A phenylalanine stands exposed on a β-strand of the target, a bacterial protein containing a cold-shock domain (CSD). It lies among other aromatic side chains, bordered by charged loops and a short helix. The binder is an antibody Fv. Nothing here is tested at the bench: structures and changes in binding alike are model predictions.

Target sequence: MKGKIKRLIRERGFGFITAEDDKEVFFHRSALAEEDFDALEEGTSVEFNLEEGPKGSRAVSVRVDS

Starting Fv: VH: EVQLLESGPGLVKPSQTLSLTCTVSGGSISSSGYDWSWIRQHPGKGLEWIGYIILDIWDFYNPSLKSRVAMSVDTSKNQFSLTLSSVTAADTAVYYCARVFSRLGYFDIWGQGTLVTVSS VL: DIQMTQSPSSLSASVGDRVTIACRASQSVRKFLNWYQQKPGKAPKLLIYAASNLQSGVPSRFSGSGSGTDFTLTISSVRPEDFATYFCQQAFIFPFTFGQGTKVDIK

In silico complex, binder last:
């Protein structure tokens, strides 16, 4: 699934992605396999998978699109 | 100064639900930059992270406990809670609540711990 | 899950000795590595966060080093109050995991 980073809450280690379907998806810095959370920028294109959580789906395996 | 205290029954019968509450004093459970966690320590063994709650946003659980564990927050009472269903003797442990510095994931304040024994 | 392995599991030291404890992660945790001290009957106490940062109120004889997979806690000159069990913990990805502990006993 593809999207763009909408917002980063750097002091808390999480953010939100706007997916291709315009839905907002939560991700925690622990979902980044290879990227540095502190180096991410809002508006960056990303690829990710959805994982079911207690409060809905979240982004996992988040990667920057080249 | 912020202090955390666990409360709940010290003895639980097998197959029942273990319920614990952590009371936060000297500060707010809604404090920016902090999240809240439960950790347990089995007798003579190491520490096992149970879960992590980001107030009003998200909660995370150890996959080893995922189907049996839930956490909740009551901001009006300045408390957060743990439930663990279908307990067995393997769930006998000292249970700690802890404050987490959100960005770096360290536990800077711990409760004193409460022993929960699962026994017939 | 990231496994955290401490070595040694236990050691004996005399007051004044230099004590070194190793912690190895099964994959990189970058600098997201924390150290705790636990005395019998007590909760763990944070010593070092993010590999090398000394927590407020912790004596300067404690230091941490490393990044990636290999980390070290050092007590430069051990004191009687330092006889305890020490744990490392990674905070890079969930589930957060702890090392099995290193017990430091008086010789």

Binder residues carry HC for the heavy chain or LC for the light chain, and unprefixed residues belong to the target. Numbering runs sequentially along each chain and follows no antibody scheme. Each variant is built on, and compared with, the template, meaning the best design so far.

The exposed phenylalanine is Phe26, which forms an aromatic face with Phe14, Phe16 and His28. At the start, CDR-H2 covers much of this face. To one side, HC Asp35 forms a salt bridge with Arg12, while the light chain meets Arg29, Ser30 and Asp36.

## Variant 1: HC F60Y/LC F94D

With HC F60Y/LC F94D, the Fv is predicted to bind much more weakly, and the template stays. In the template, HC Phe60 of CDR-H2 rests against Phe26, His28 and Arg58, and LC Phe94 of CDR-L3 also leans on His28. The variant yields no reliable complex, so its contacts cannot be read. Trading a ring for a small, charged side chain at an aromatic face may be costly, but this pair does not separate the two substitutions.

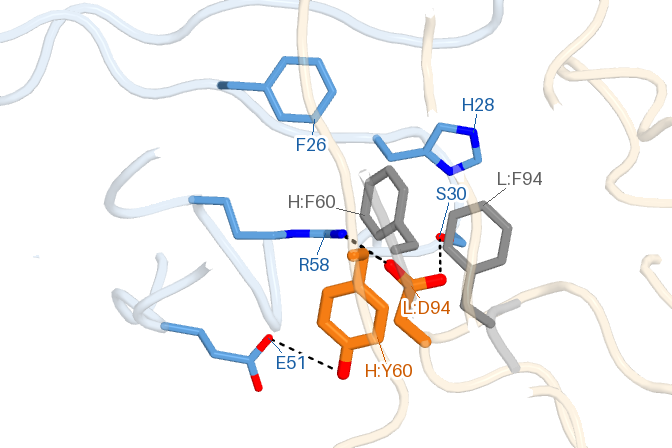
HC F60Y and LC F94D near target Phe26, His28 and Arg58, with old side chains in gray, new ones in orange and target residues in blue. These views use one predicted model apiece and draw its polar contacts as dashes; only those that persist from model to model count as bonds in the text.

## Variant 2: HC S32R/G33Y/W58F

HC S32R/G33Y/W58F is predicted to bind more tightly and becomes the template. In CDR-H1, HC Ser32 has no lasting contact and HC Gly33 only grazes Arg12. Their replacements both engage the target's loop: HC Arg32 forms a salt bridge with Glu11 and a backbone hydrogen bond to Arg12, and HC Tyr33 packs against Glu11. In CDR-H2, HC Phe58 keeps the tryptophan's contacts with Phe26 and Gly56 through Arg58, but gives up Lys55. The added charge pairing and packing plausibly help, though no single substitution can take the credit.

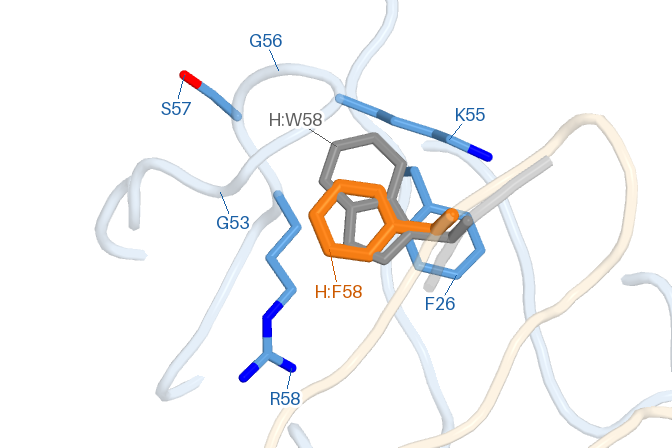
HC W58F beside target Phe26, Lys55, Gly56, Ser57 and Arg58.

## Variant 3: HC S30T

HC S30T leaves predicted binding about the same and is not kept. Neither serine nor threonine makes a steady contact from this CDR-H1 position, so the extra methyl group appears to have nothing to act on.

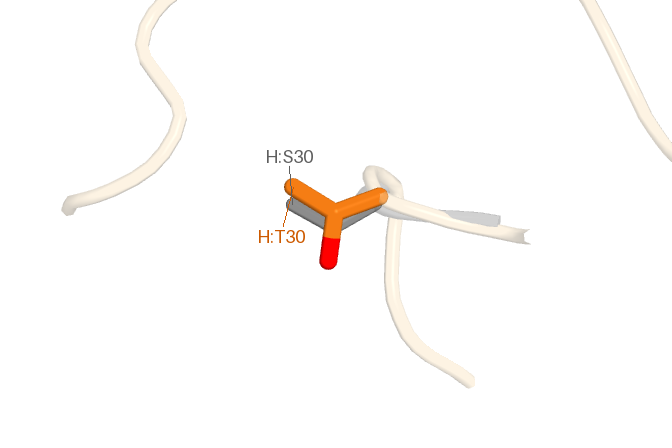
HC S30T, with no target residue near enough to be drawn.

## Variant 4: HC D59S/LC F32Y/F94W

The combination HC D59S/LC F32Y/F94W is predicted to bind more weakly, so the template is unchanged. HC Ser59 in CDR-H2 still touches Lys55 but cannot form the aspartate's salt bridge. LC Tyr32 in CDR-L1 lies against Arg29 as the phenylalanine does. LC Trp94 spreads beyond His28 to Phe26 and Arg58, while HC Phe60 loses Phe26 and His28. The larger ring may be crowding out its neighbour, and the missing charge pair could also contribute.

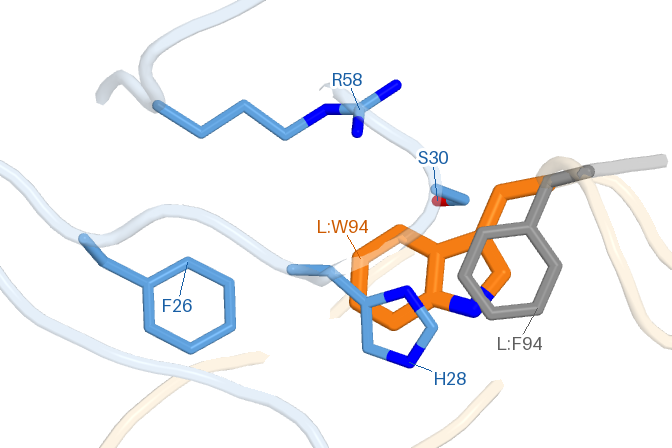
LC F94W with target Phe26, His28, Ser30 and Arg58.

## Variant 5: HC R32S/Y33G/F58G

For HC R32S/Y33G/F58G, the model predicts much weaker binding, and the variant is dropped. It removes the side chains that engage Glu11 and the ring that covers Phe26, and no dependable pose remains. The sequence differs from the starting Fv, which does have a modelled interface, only by glycine in place of HC Trp58. This suggests that HC position 58 needs a side chain, whether to reach the target or to steady the loop.

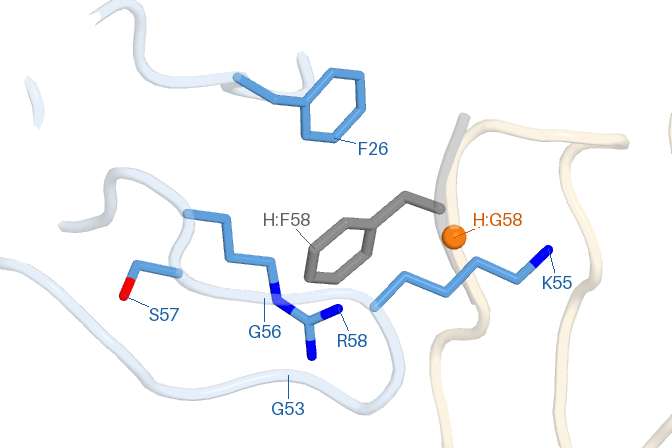
HC F58G facing target Phe26 and the stretch from Lys55 to Arg58.

## Variant 6: HC S31G/I54L/LC R30G

HC S31G/I54L/LC R30G is predicted to bind more weakly and is set aside. Locally, little changes. HC Gly31 skims Arg12 like the serine, HC Leu54 keeps the isoleucine's contact with Phe14, and LC Gly30 loses the arginine's faint touch on Glu35 and Asp36.

Elsewhere, the backbone hydrogen bond to Arg12 passes from HC Arg32 to HC Tyr34, and HC Asp59 reaches Pro54. HC Phe58 picks up His28, while HC Phe60 comes away from both His28 and Phe26. Poorer seating on the aromatic face may be the cost, with no one substitution clearly responsible.

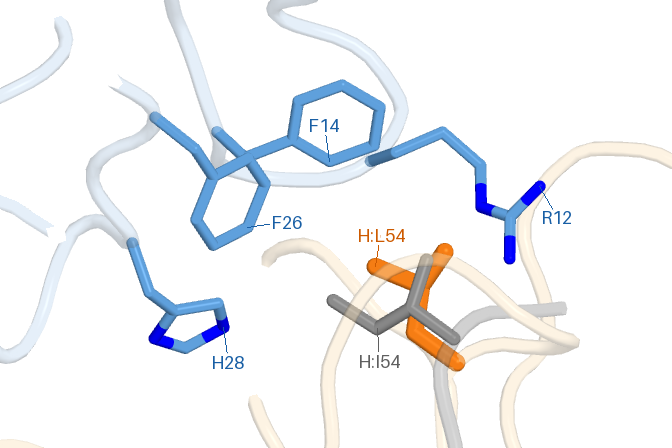
HC I54L among target Arg12, Phe14, Phe26 and His28.

## Variant 7: HC I57T

On its own, HC I57T is predicted to bind more weakly, and the isoleucine stays. HC Ile57 in CDR-H2 spans Phe14 and Phe26, whereas threonine reaches only Phe26. Both side chains are β-branched, but threonine is shorter and carries a hydroxyl, which probably makes it a poorer cover for these nonpolar rings.

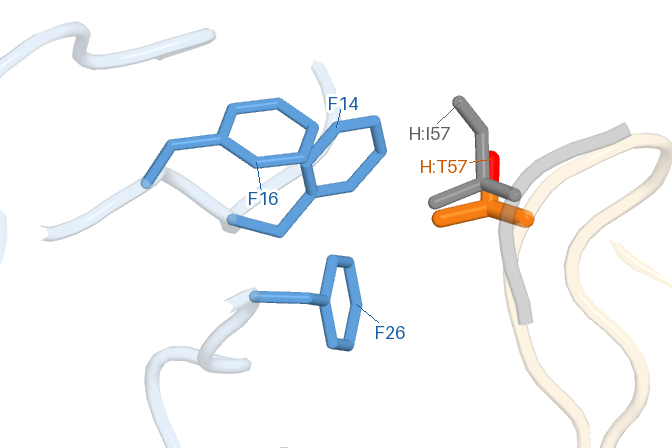
HC I57T beside target Phe14, Phe16 and Phe26.

## Variant 8: HC S31R/F58L

Pairing HC S31R/F58L gives a variant predicted to bind much more weakly, and neither substitution is kept. No trustworthy pose emerges. Arginine at HC position 31 would put positive charge near Arg12, which the serine brushes. Leucine at HC position 58 offers neither a flat ring for Phe26 nor a negative charge for Arg58. Either could account for the loss.

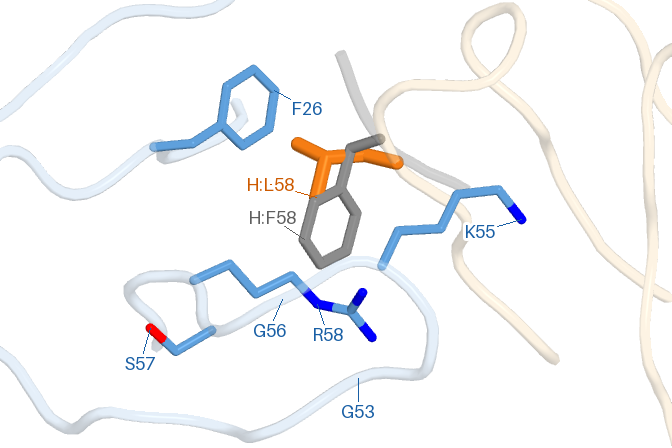
HC F58L near target Phe26, Gly56, Ser57 and Arg58.

## Variant 9: HC R103K/G105E/LC F94N

HC R103K/G105E/LC F94N is predicted to bind far more weakly, leaving the template in place. In the template's CDR-H3, HC Arg103 packs against Glu11 and makes a backbone hydrogen bond to Arg29, which HC Gly105 just grazes. The variant has no credible pose. Lysine keeps the charge but lacks the flat guanidinium group, and glutamate may not fit where glycine sits. As in variant 1, a polar side chain also replaces the LC Phe94 ring at His28, a shared feature that is suggestive but not isolated.

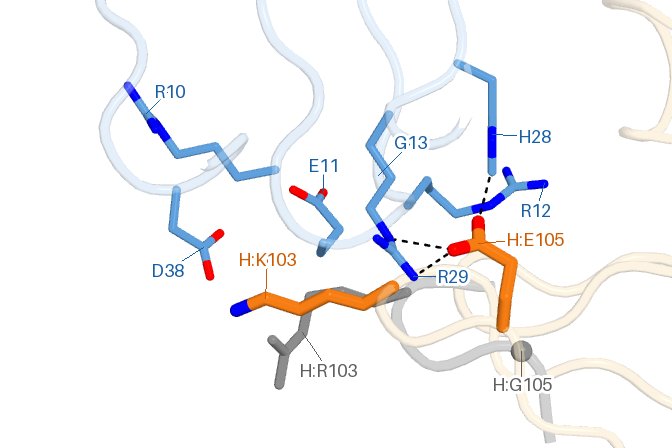
HC R103K and HC G105E near target Arg10, Glu11, Arg12, His28 and Arg29.

## Variant 10: HC L55V/S102G

With HC L55V/S102G, the design is predicted to bind more tightly, and both substitutions enter the template. HC Val55 in CDR-H2 brushes Arg12, where leucine has no steady contact. HC Gly102 in CDR-H3 gives up the serine's hydrogen bond and packing with Arg12, and only skims Glu11, Arg12, Gly13 and Arg29.

Next door, however, HC Arg103 gains a backbone-to-backbone hydrogen bond with Glu11, and HC Ser31 takes over the backbone bond to Arg12 from HC Arg32. The smaller residues may let the loops settle together more closely, although their shares in the gain are unknown.

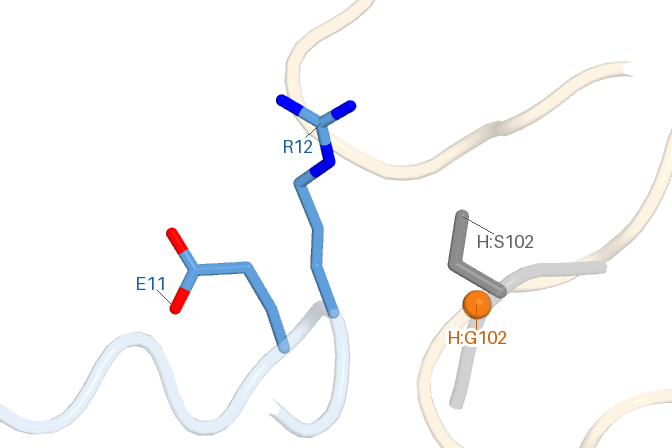
HC S102G next to target Glu11 and Arg12.

## Variant 11: LC F32Y/L33F

LC F32Y/L33F, both in CDR-L1, is predicted to bind more tightly and is carried forward. LC Tyr32 lies against Arg29 as before, an arrangement that suits an aromatic ring and a guanidinium group. LC position 33 has no steady target contact with either side chain. The gain in packing is distant, between HC Arg32 and Glu11, so the local contacts do not explain the result.

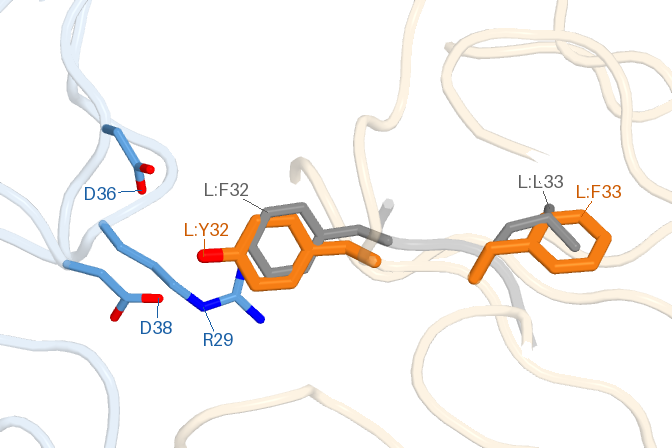
LC F32Y and LC L33F with target Arg29, Asp36 and Asp38.

## Variant 12: HC F60Y

Taken alone, HC F60Y is predicted to bind about as tightly as the template and is not adopted. Tyrosine loses the phenylalanine's packing on Phe26 and His28 and only grazes Arg58. HC Ile57 leaves Phe16, and HC Phe58 leaves Gly56 and Ser57. In exchange, HC Asp59 gains packing on Pro54 and a backbone hydrogen bond to Arg58, which may offset the losses. This tolerance points to LC F94D as the likelier problem in variant 1, though the template has since changed.

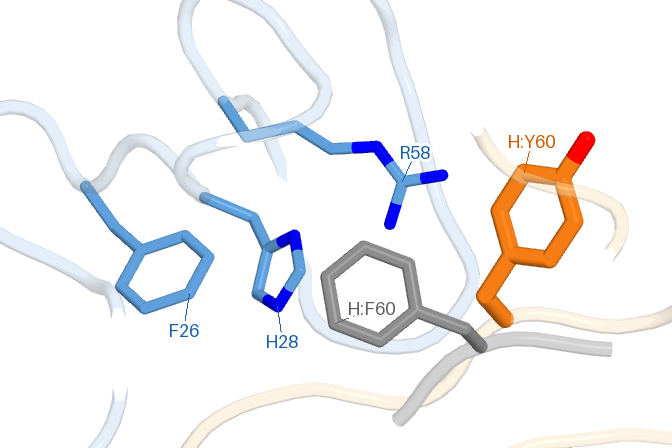
HC F60Y beside target Phe26, His28 and Arg58.

## Variant 13: HC Y34E/D35V

HC Y34E/D35V is predicted to bind more weakly and goes no further. The salt bridge to Arg12 moves along CDR-H1: HC Glu34 forms one, where tyrosine only brushes the target, and HC Val35 loses the aspartate's. HC Tyr33 shifts from Glu11 toward Arg7, Ile9 and Phe14. HC Arg32 loses its packing on Glu11, and HC Ser31 its backbone bond to Arg12. The placement of the acid seems to matter, since keeping a charge pair does not preserve the surrounding fit.

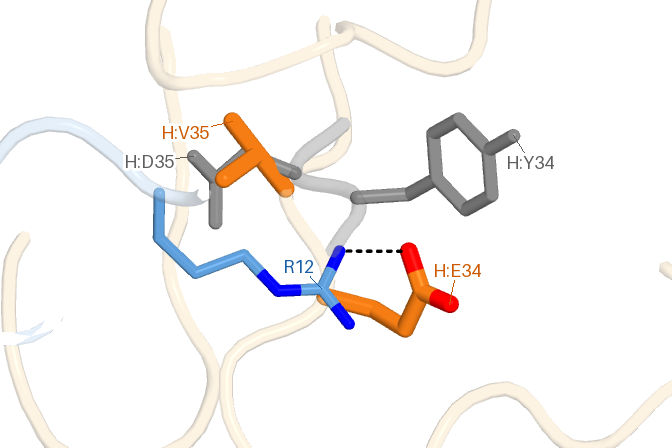
HC Y34E and HC D35V at target Arg12, with the old binder laid onto the new pose.

## Variant 14: HC F58D

The single substitution HC F58D is predicted to bind more tightly and sets the new template. Aspartate still touches Phe26 and replaces the ring's packing on Gly56, Ser57 and Arg58 with a salt bridge to Arg58. Its neighbour HC Asp59 gains Pro54 and a backbone hydrogen bond to Arg58, while HC Ile57 loses Phe16.

HC position 58 lies where the aromatic face meets a basic rim. A ring or an acid can apparently each find a partner there, which glycine and leucine may have failed to do.

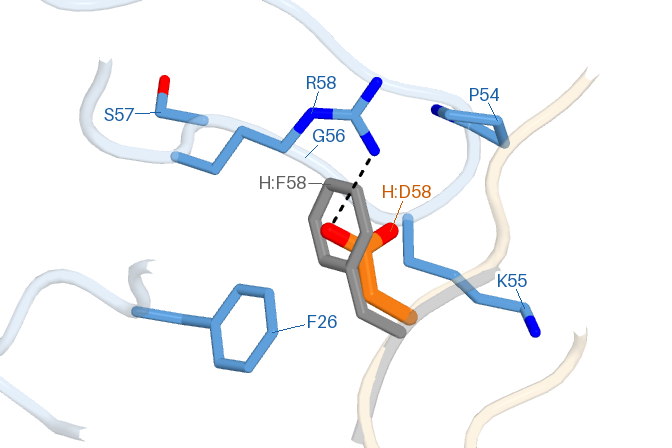
HC F58D with target Phe26, Pro54, Lys55 and Arg58.

## Variant 15: HC S30T/D58E/LC Y32F

Predicted binding is essentially unchanged by HC S30T/D58E/LC Y32F, and the template stands. HC Thr30 again makes no steady contact. HC Glu58 retains Phe26 and the salt bridge, adding packing on Arg58 and a hydrogen bond to the Lys55 backbone. LC Phe32 still rests on Arg29. Unless opposing effects cancel, neither the acid's length nor the tyrosine's hydroxyl appears critical.

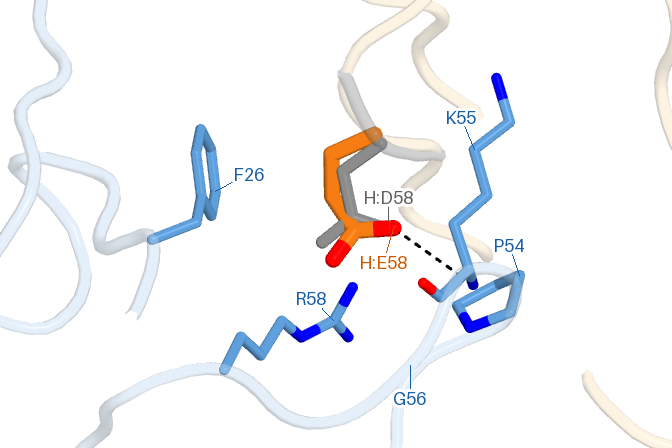
HC D58E near target Phe26, Lys55 and Arg58.

## Variant 16: LC R30F/I93L

LC R30F/I93L is predicted to bind about equally well and is not retained. LC Arg30 hydrogen-bonds to the backbones of Glu34 and Glu35 and packs on Asp36, whereas phenylalanine packs along all three. LC Leu93 in CDR-L3 meets Ser30 as isoleucine does.

LC Tyr32 gains packing and a hydrogen bond with Asp36, and HC Gly102 a backbone bond to Arg29. Against that, HC Ile54 leaves Phe26, and the backbone bonds from HC Arg103 to Glu11 and from LC Phe92 to Arg29 disappear. The exchanges seem to balance.

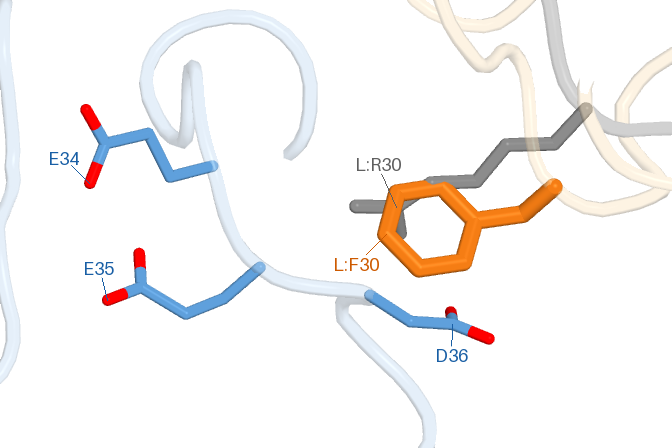
LC R30F alongside target Glu34, Glu35 and Asp36.

## The resulting design

Variant 14 is the best overall. It carries HC S32R/G33Y/L55V/W58D/S102G and LC F32Y/L33F, has a confidently modelled interface, and is predicted to bind much more tightly than the starting Fv.

Final Fv: VH: EVQLLESGPGLVKPSQTLSLTCTVSGGSISSRYYDWSWIRQHPGKGLEWIGYIIVDIDDFYNPSLKSRVAMSVDTSKNQFSLTLSSVTAADTAVYYCARVFGRLGYFDIWGQGTLVTVSS VL: DIQMTQSPSSLSASVGDRVTIACRASQSVRKYFNWYQQKPGKAPKLLIYAASNLQSGVPSRFSGSGSGTDFTLTISSVRPEDFATYFCQQAFIFPFTFGQGTKVDIK

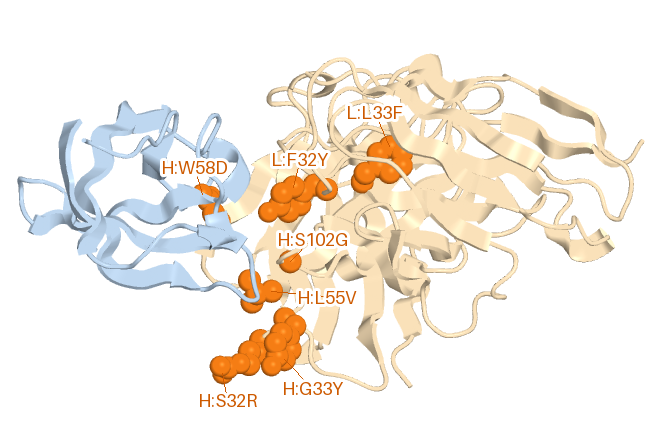
The whole final complex, with the target in pale blue, the binder in pale orange and side chains that differ from the start as orange spheres.

## What this target wants

The predictions favor nonpolar cover over Phe14, Phe26 and His28, supplied by HC Ile54, HC Ile57, HC Phe60 and LC Phe94. Around that core they favor matched charges: an acid at HC position 58 for Arg58, HC Asp59 for Lys55, HC Asp35 for Arg12 and HC Arg32 for Glu11. HC Tyr33 and HC Arg103 also pack on Glu11, and the small HC Val55 and HC Gly102 are favored as a pair. Arg29 is met by an aromatic ring at LC position 32 and by backbone hydrogen bonds from CDR-H3 and CDR-L3.

The clearest thing to avoid is shortening HC Ile57 to a polar threonine. On evidence from combined substitutions, the predictions also disfavor glycine or leucine at HC position 58, a polar or bulkier replacement for LC Phe94, and moving the acid away from HC position 35.